# Reading a minibinder interface on an Aha1-like domain

The starting design is a helical minibinder of 76 residues. Its target is an Activator of Hsp90 ATPase homologue 1/2-like C-terminal domain-containing protein from Verrucomicrobiae.

Target sequence: MNAVAPHEILSSRLLNHPREQVFEAFSDPARLTLWFGPAGFTSTFETFDFRPGGEWVFVFHGPNGVDHPNRSRFVEVVRPACIVYDHVVPPRFRMTMTLEEEAGGTRLTWRMAFEAASLCEALKGVCVPANEENFDRLEAQLSRS

Starting binder: GSGFSSIWLYFLIQEAKDYLEEIEDEFPDDDDDEEIIEALEELYEEAKDRYDNDDYDEAMELIVEFFDIALELFRR

Structure prediction before any mutation:
Amino acid sequence: MNAVAPHEILSSRLLNHPREQVFEAFSDPARLTLWFGPAGFTSTFETFDFRPGGEWVFVFHGPNGVDHPNRSRFVEVVRPACIVYDHVVPPRFRMTMTLEEEAGGTRLTWRMAFEAASLCEALKGVCVPANEENFDRLEAQLSRS
Amino acid sequence: GSGFSSIWLYFLIQEAKDYLEEIEDEFPDDDDDEEIIEALEELYEEAKDRYDNDDYDEAMELIVEFFDIALELFRR
């Protein structure tokens, strides 16, 4: 936790659900579109190959009608403990998601490693609140299942 | 879609605008601060213009510079 490098952003949340249930919220587009992304945005997925080396290509649709394409590639998928992907278009970063058993639930940690510290610093003001909002929405989705 | 994930710029541009609006109301009145605020305004306007014209790589460079300079206001 304390070992956050200058090019990294670390966010975490203790979720009152087992790791398998939390992990499955990331496992397909039908689940991801319900919670993943900024408030007021929707998403459509072109490709979602949930395995090491698989591509993840999708579009966020903004409330103002503007589309934002995104492209990533999975690096690791270790059920139910770890998902790693690279965001392969600028701004480039590696996301490491870990799911650890804690207090009868799951400690979900998102570690984002950017290409440069200056990029990371510029993006903190956007990423930190967005990660917390995503965790709120994830928790709400988990409570419905 | 391009080979750039523009959603990050979408939010960064808005954050920079909000920051400028805040400092215009509350910043100390001296010559050094005035020059920094003017530089931030110019960076914001150019980054916004580049973003609106889909020049995302340049817009990102400008907005990164904006936030680098914004930190210097602590020194005054």

Binder helix 1 lies across a largely nonpolar target surface that includes F41, P91, L123 and V126. The loop before it meets target N70 and P90, while helix 3 rests against target S118, E121 and A122. All structures and changes in binding here are predicted, not measured.

Each mutant is built on the best design so far and compared with it. Edited residues belong to the binder, and the partners they touch belong to the target.

## The two contact helices

What happens with L to D at position 12 and F to V at position 67? L12 packs against target L123 and V126, and F67 against A122.

Result: The mutant ranks far worse, with no reliable binding pose. Placing a charge among nonpolar side chains is a likely cause, though the smaller V67 may contribute.

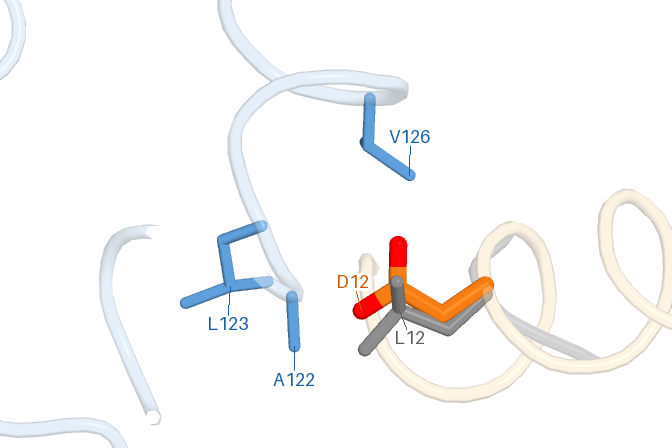
L to D at position 12 near target A122, L123 and V126, with the old side chain gray, the new one orange and target residues blue. The close-ups each come from a single predicted structure, whose polar contacts are dashed; the discussion ignores those that don't recur across predictions.

What follows from L to Y at position 71 and F to R at position 74? Both lie in helix 3, where L71 touches target E121 and F74 has no lasting partner.

Result: Predicted affinity is higher, and both edits are kept. The pose shifts, and Y71 spans target A117, S118 and E121, while R74 makes no stable contact. The broad ring probably covers this helical patch more fully.

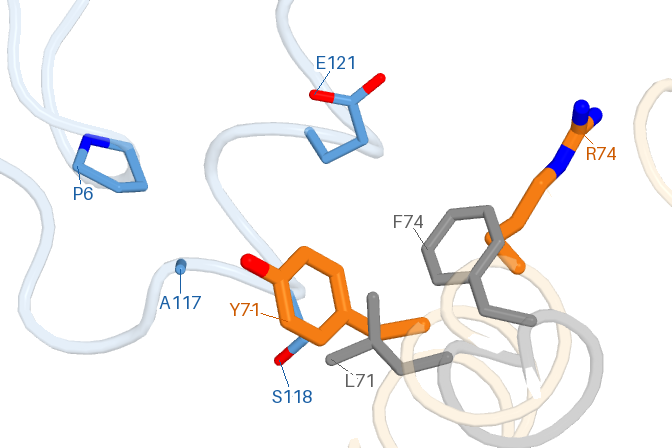
L to Y at position 71 and F to R at position 74, with target A117, S118 and E121.

## The N-terminal loop and the helical faces

How do F to L at position 4 and Y to E at position 10 fare? F4 rests on target P69, N70 and V89, and Y10 on H68.

Result: Predicted binding is essentially unchanged. L4 retains only P69 and E10 still meets H68, suggesting that neither ring is essential.

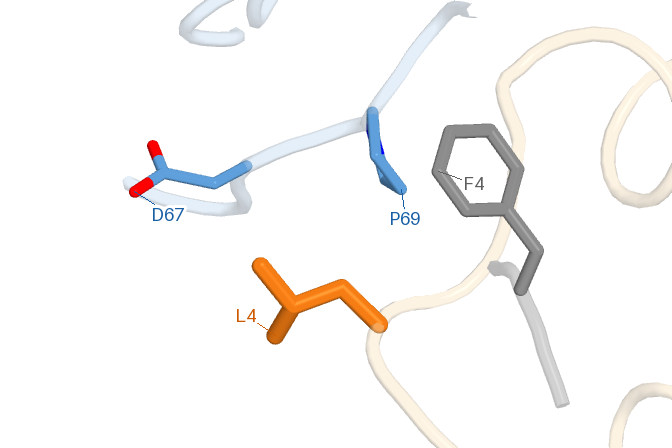
F to L at position 4, with target D67 and P69.

What about S to T at position 6, W to L at position 8 and F to H at position 67? S6 grazes target H68, W8 sits among H87, P91, F93, M112, L123 and C127, and F67 covers L119 and A122.

Result: This mutant ranks worse. T6 hydrogen-bonds to H68, but L8 keeps only P91, F93 and L123, and H67 only A122. The combined loss of packing may outweigh the new bond.

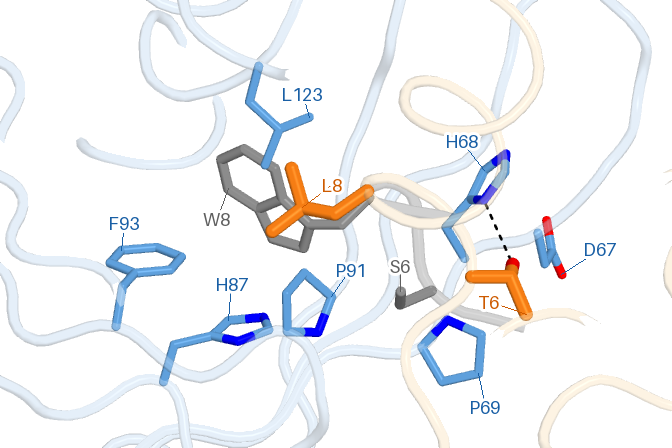
W to L at position 8 and S to T at position 6, with target H68, P91 and F93.

How does helix 1 respond to F to V at position 11 and L to Y at position 12? F11 contacts target P38 and V126, and L12 contacts L119 and L123.

Result: Predicted binding is sharply reduced, and no dependable pose emerges. Tyrosine may be too bulky for the leucine's place, although the two edits cannot be separated.

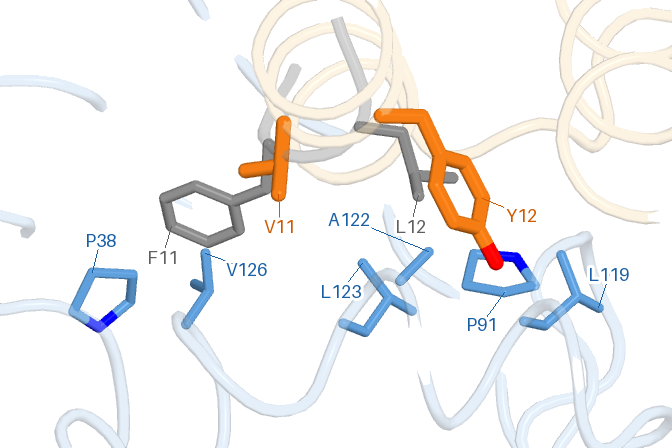
L to Y at position 12 and F to V at position 11, with target L119, L123 and V126.

What comes of M to L at position 60 and Y to N at position 71? M60 leans on target P90, and Y71 on A117, S118 and E121.

Result: The pair is predicted to destabilize the complex greatly. The pose moves, L60 loses its contact and N71 only brushes E121, so helix 3 probably loses support at two points.

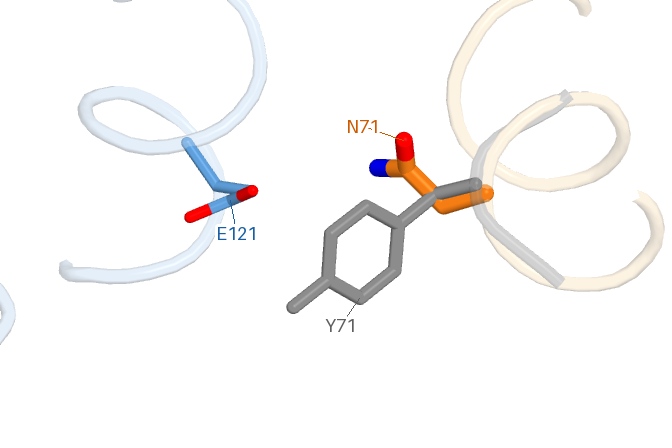
Y to N at position 71, with target E121.

What happens with S to Y at position 5, L to N at position 12 and F to M at position 67? S5 skims target D67, H68 and P69. L12 meets L119 and L123, and F67 meets L119 and A122.

Result: The mutant ranks far worse and cannot be placed with confidence. A polar residue between two target leucines is a plausible cause, though any of the edits could contribute.

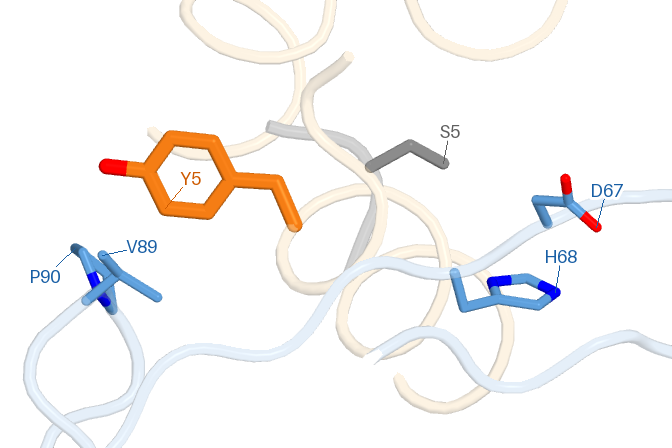
S to Y at position 5, with target D67, H68, V89 and P90.

How do F to V at position 4 and E to K at position 15 compare? F4 touches target P69, N70 and V89, and E15 touches V126.

Result: Predicted affinity stays about level. V4 moves to P90, and binder S5 gains hydrogen bonds to N70 and P90, perhaps offsetting the lost ring. K15 still meets V126, so charge seems unimportant there.

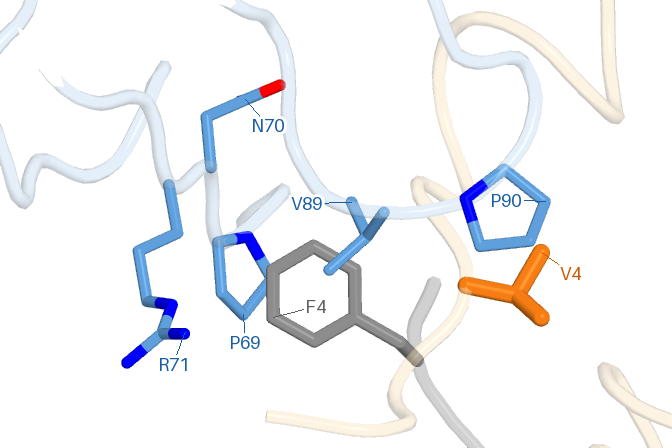
F to V at position 4, with target P69, N70, V89 and P90.

What follows from S to T at position 6 and R to H at position 75? S6 lightly touches target H68, P69 and P90, while R75 has no regular partner.

Result: Predicted binding is improved, and both edits carry forward. T6 hydrogen-bonds to H68 and H75 to E121. The binder's I7 also gains a backbone hydrogen bond to H68, and its R74 reaches E121. These polar contacts may secure opposite ends of the interface.

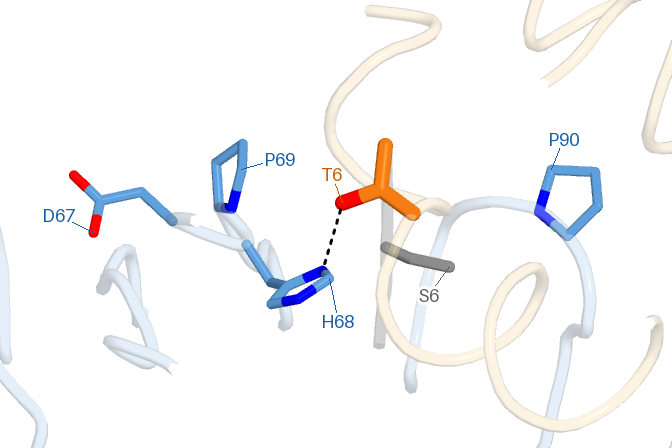
S to T at position 6, with target H68, P69 and P90.

What about F to V at position 4 with Y to N at position 10? F4 now lies on target P69, N70, R71 and V89, and Y10 makes no lasting contact.

Result: The mutant ranks about the same. V4 only grazes V89 and P90, and N10 stays free. Both positions again appear tolerant.

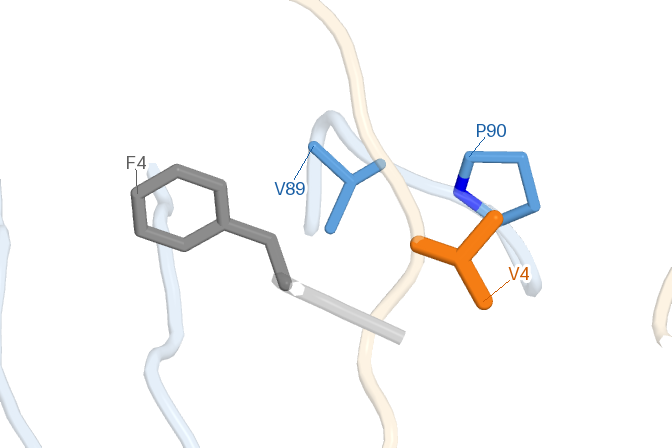
F to V at position 4, with target V89 and P90.

## The middle of helix 1 and the face of helix 3

What happens with W to M at position 8 and D to N at position 68? W8 hydrogen-bonds to target H87 and packs against P91, F93, L123 and C127. D68 hydrogen-bonds to S118.

Result: Predicted affinity is much lower. M8 loses H87 and C127, while N68 still bonds to S118. Giving up H87 without a replacement may matter, as may removing the charge at position 68.

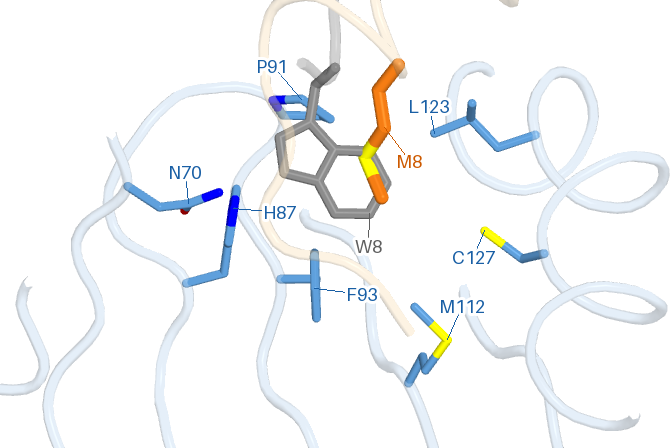
W to M at position 8, with target H87, P91, F93, L123 and C127.

How do F to I at position 11 and L to V at position 12 fare? F11 rests on target V126, and L12 on L119 and L123.

Result: The mutant ranks far worse, with no trustworthy pose. Both replacements are nonpolar, but they branch close to the backbone, which suits helices less well. Valine may also fall short of the target leucines.

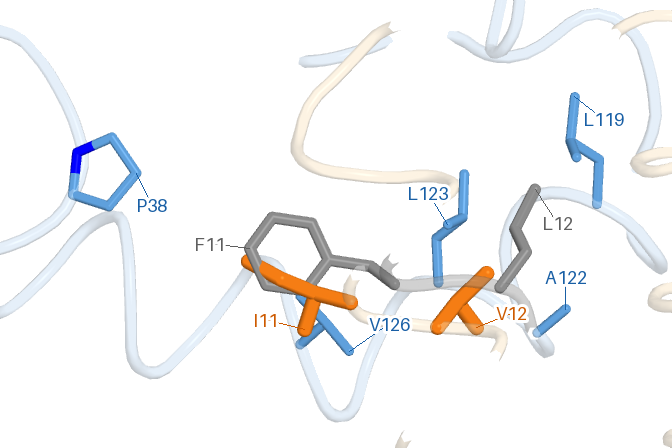
L to V at position 12 and F to I at position 11, with target L119, L123 and V126.

What comes of D to E at position 68 and Y to Q at position 71? D68 bonds to target S118, and Y71 covers A117, S118 and E121.

Result: Predicted binding is reduced. The longer E68 scarcely reaches S118, and Q71 hydrogen-bonds to E121 but leaves A117 and S118. That bond apparently does not replace the lost contacts.

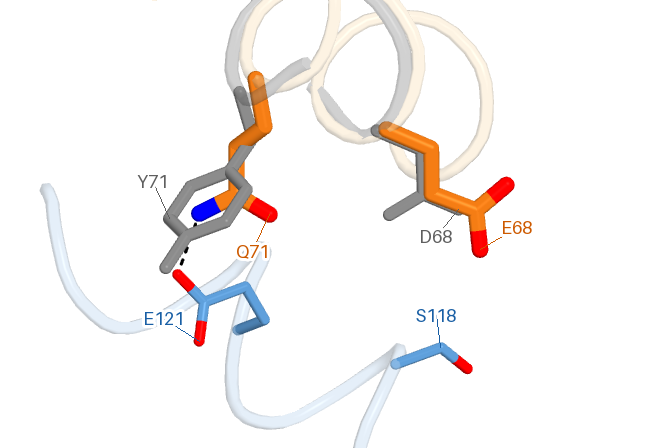
Y to Q at position 71 and D to E at position 68, with target S118 and E121.

What about F to H at position 67 and R to S at position 74? F67 touches target A122, and R74 forms a salt bridge with E121.

Result: Predicted affinity hardly changes. H67 keeps A122, while S74 loses E121. The salt bridge seems dispensable, and a more polar ring appears to serve at position 67.

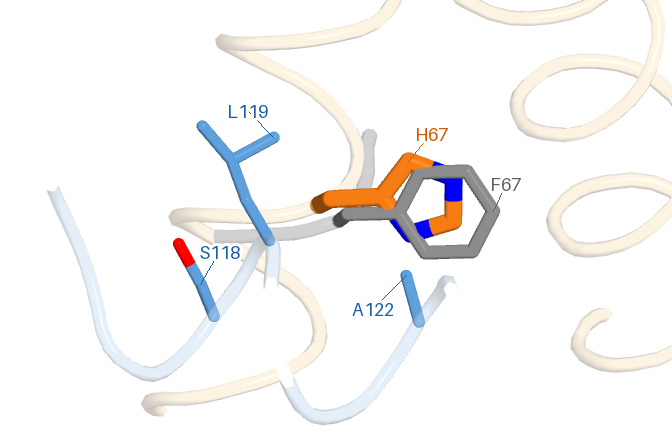
F to H at position 67, with target S118, L119 and A122.

What follows from I to K at position 7 and D to P at position 68? I7 packs against target P38, F41 and H68, with a backbone hydrogen bond to H68. D68 bonds to S118.

Result: These edits are predicted to destabilize the complex severely. The pose shifts, K7 only skims P38 and V126, and P68 loses the hydrogen bond. Lysine probably suits this nonpolar patch poorly, and proline may distort helix 3.

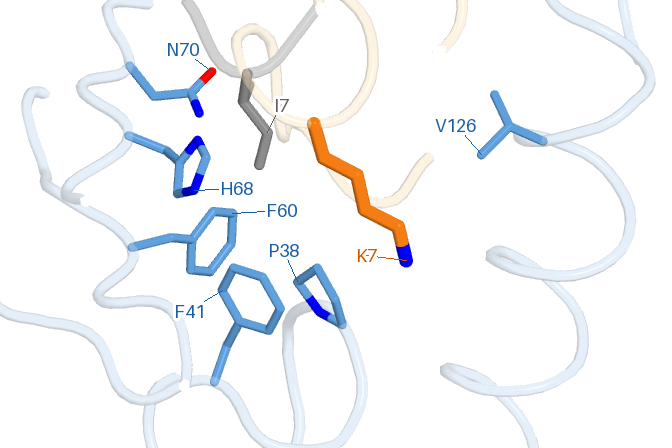
I to K at position 7, with target P38, F41, F60 and H68.

How do F to Y at position 11, M to I at position 60 and D to N at position 68 fare? The old residues meet target V126, P90 and S118, respectively.

Result: The mutant ranks worse. Y11 and N68 keep their partners, but I60 loses P90. Methionine's reach may matter, though the charge at position 68 is again a candidate.

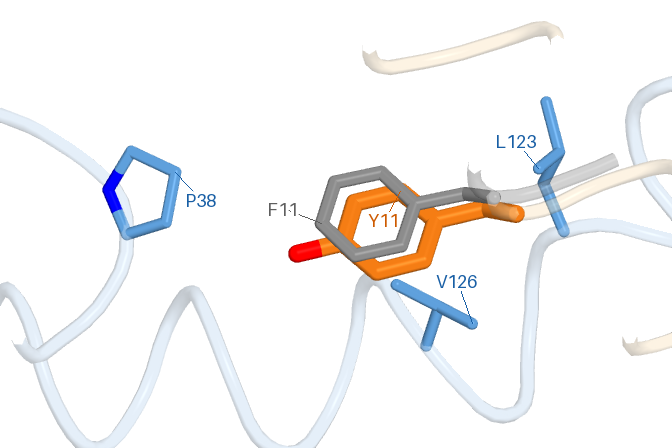
F to Y at position 11, with target P38, L123 and V126.

## The loop and helix 1

What happens with F to V at position 4, S to D at position 5 and W to L at position 8? F4 touches target P69, N70, R71 and V89, and S5 bonds to the P90 backbone. W8 bonds to H87 and packs against P91, F93, L123 and C127.

Result: Predicted affinity is higher, and all three edits are kept. V4 rests on P90 and L8 on P91. D5 hydrogen-bonds to N70 and H87, and its backbone bonds to that of P90. Aspartate may take over H87 from tryptophan, which could explain why L8 is tolerated here but appeared earlier in a mutant that ranked worse.

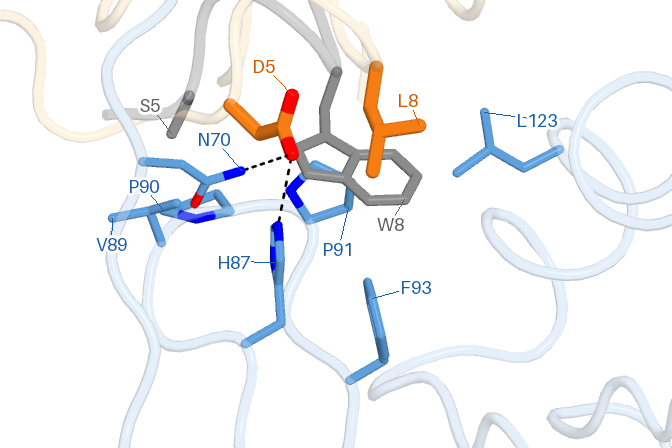
W to L at position 8 and S to D at position 5, with target N70, H87, P90 and P91.

What about F to E at position 11 and E to R at position 15? F11 contacts target V126, and E15 contacts A122.

Result: Predicted binding is about the same, and both partners are retained. Position 11 seems not to need a ring, which points toward position 12 in the earlier mutants that changed both.

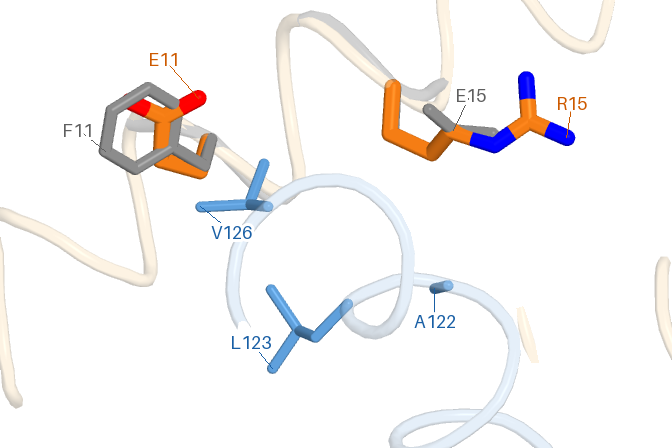
F to E at position 11 and E to R at position 15, with target A122, L123 and V126.

## What the target favors

The best design overall carries V4, D5, T6, L8, Y71, R74 and H75. It ranks far better than the start, and its interface is predicted with confidence.

Final binder: GSGVDTILLYFLIQEAKDYLEEIEDEFPDDDDDEEIIEALEELYEEAKDRYDNDDYDEAMELIVEFFDIAYELRHR

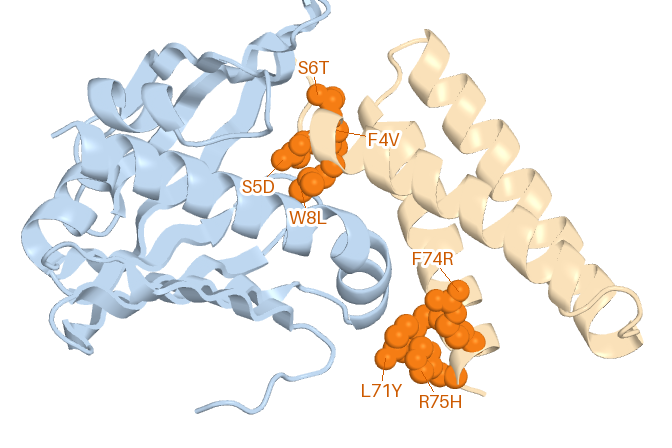
The final complex, with the target pale blue, the binder pale orange and side chains that differ from the start as orange spheres.

Most edits came in groups, so individual roles are inferred. The predictions favor a nonpolar core of binder I7 against target F41, F60 and H68, and binder L12 against target L119 and L123. Beside it, they favor short hydrogen-bonding side chains: binder D5 for target N70 and H87, and binder T6 for target H68. Leucine suffices at position 8 alongside V4 and D5.

On helix 3, they favor the long, flexible M60 against target P90 and P91, a ring at position 67 over A122, and D68 bonded to S118. The broad Y71 covers target A117, S118 and E121, with H75 also bonding to E121. Binder positions 4, 10, 11, 15 and 74 tolerate at least some substitutions.

The predictions argue against replacing L12, since every mutant that did so lost a reliable pose. They also disfavor lysine at position 7, proline at position 68, smaller polar residues at position 71, and shrinking W8 without another partner for target H87.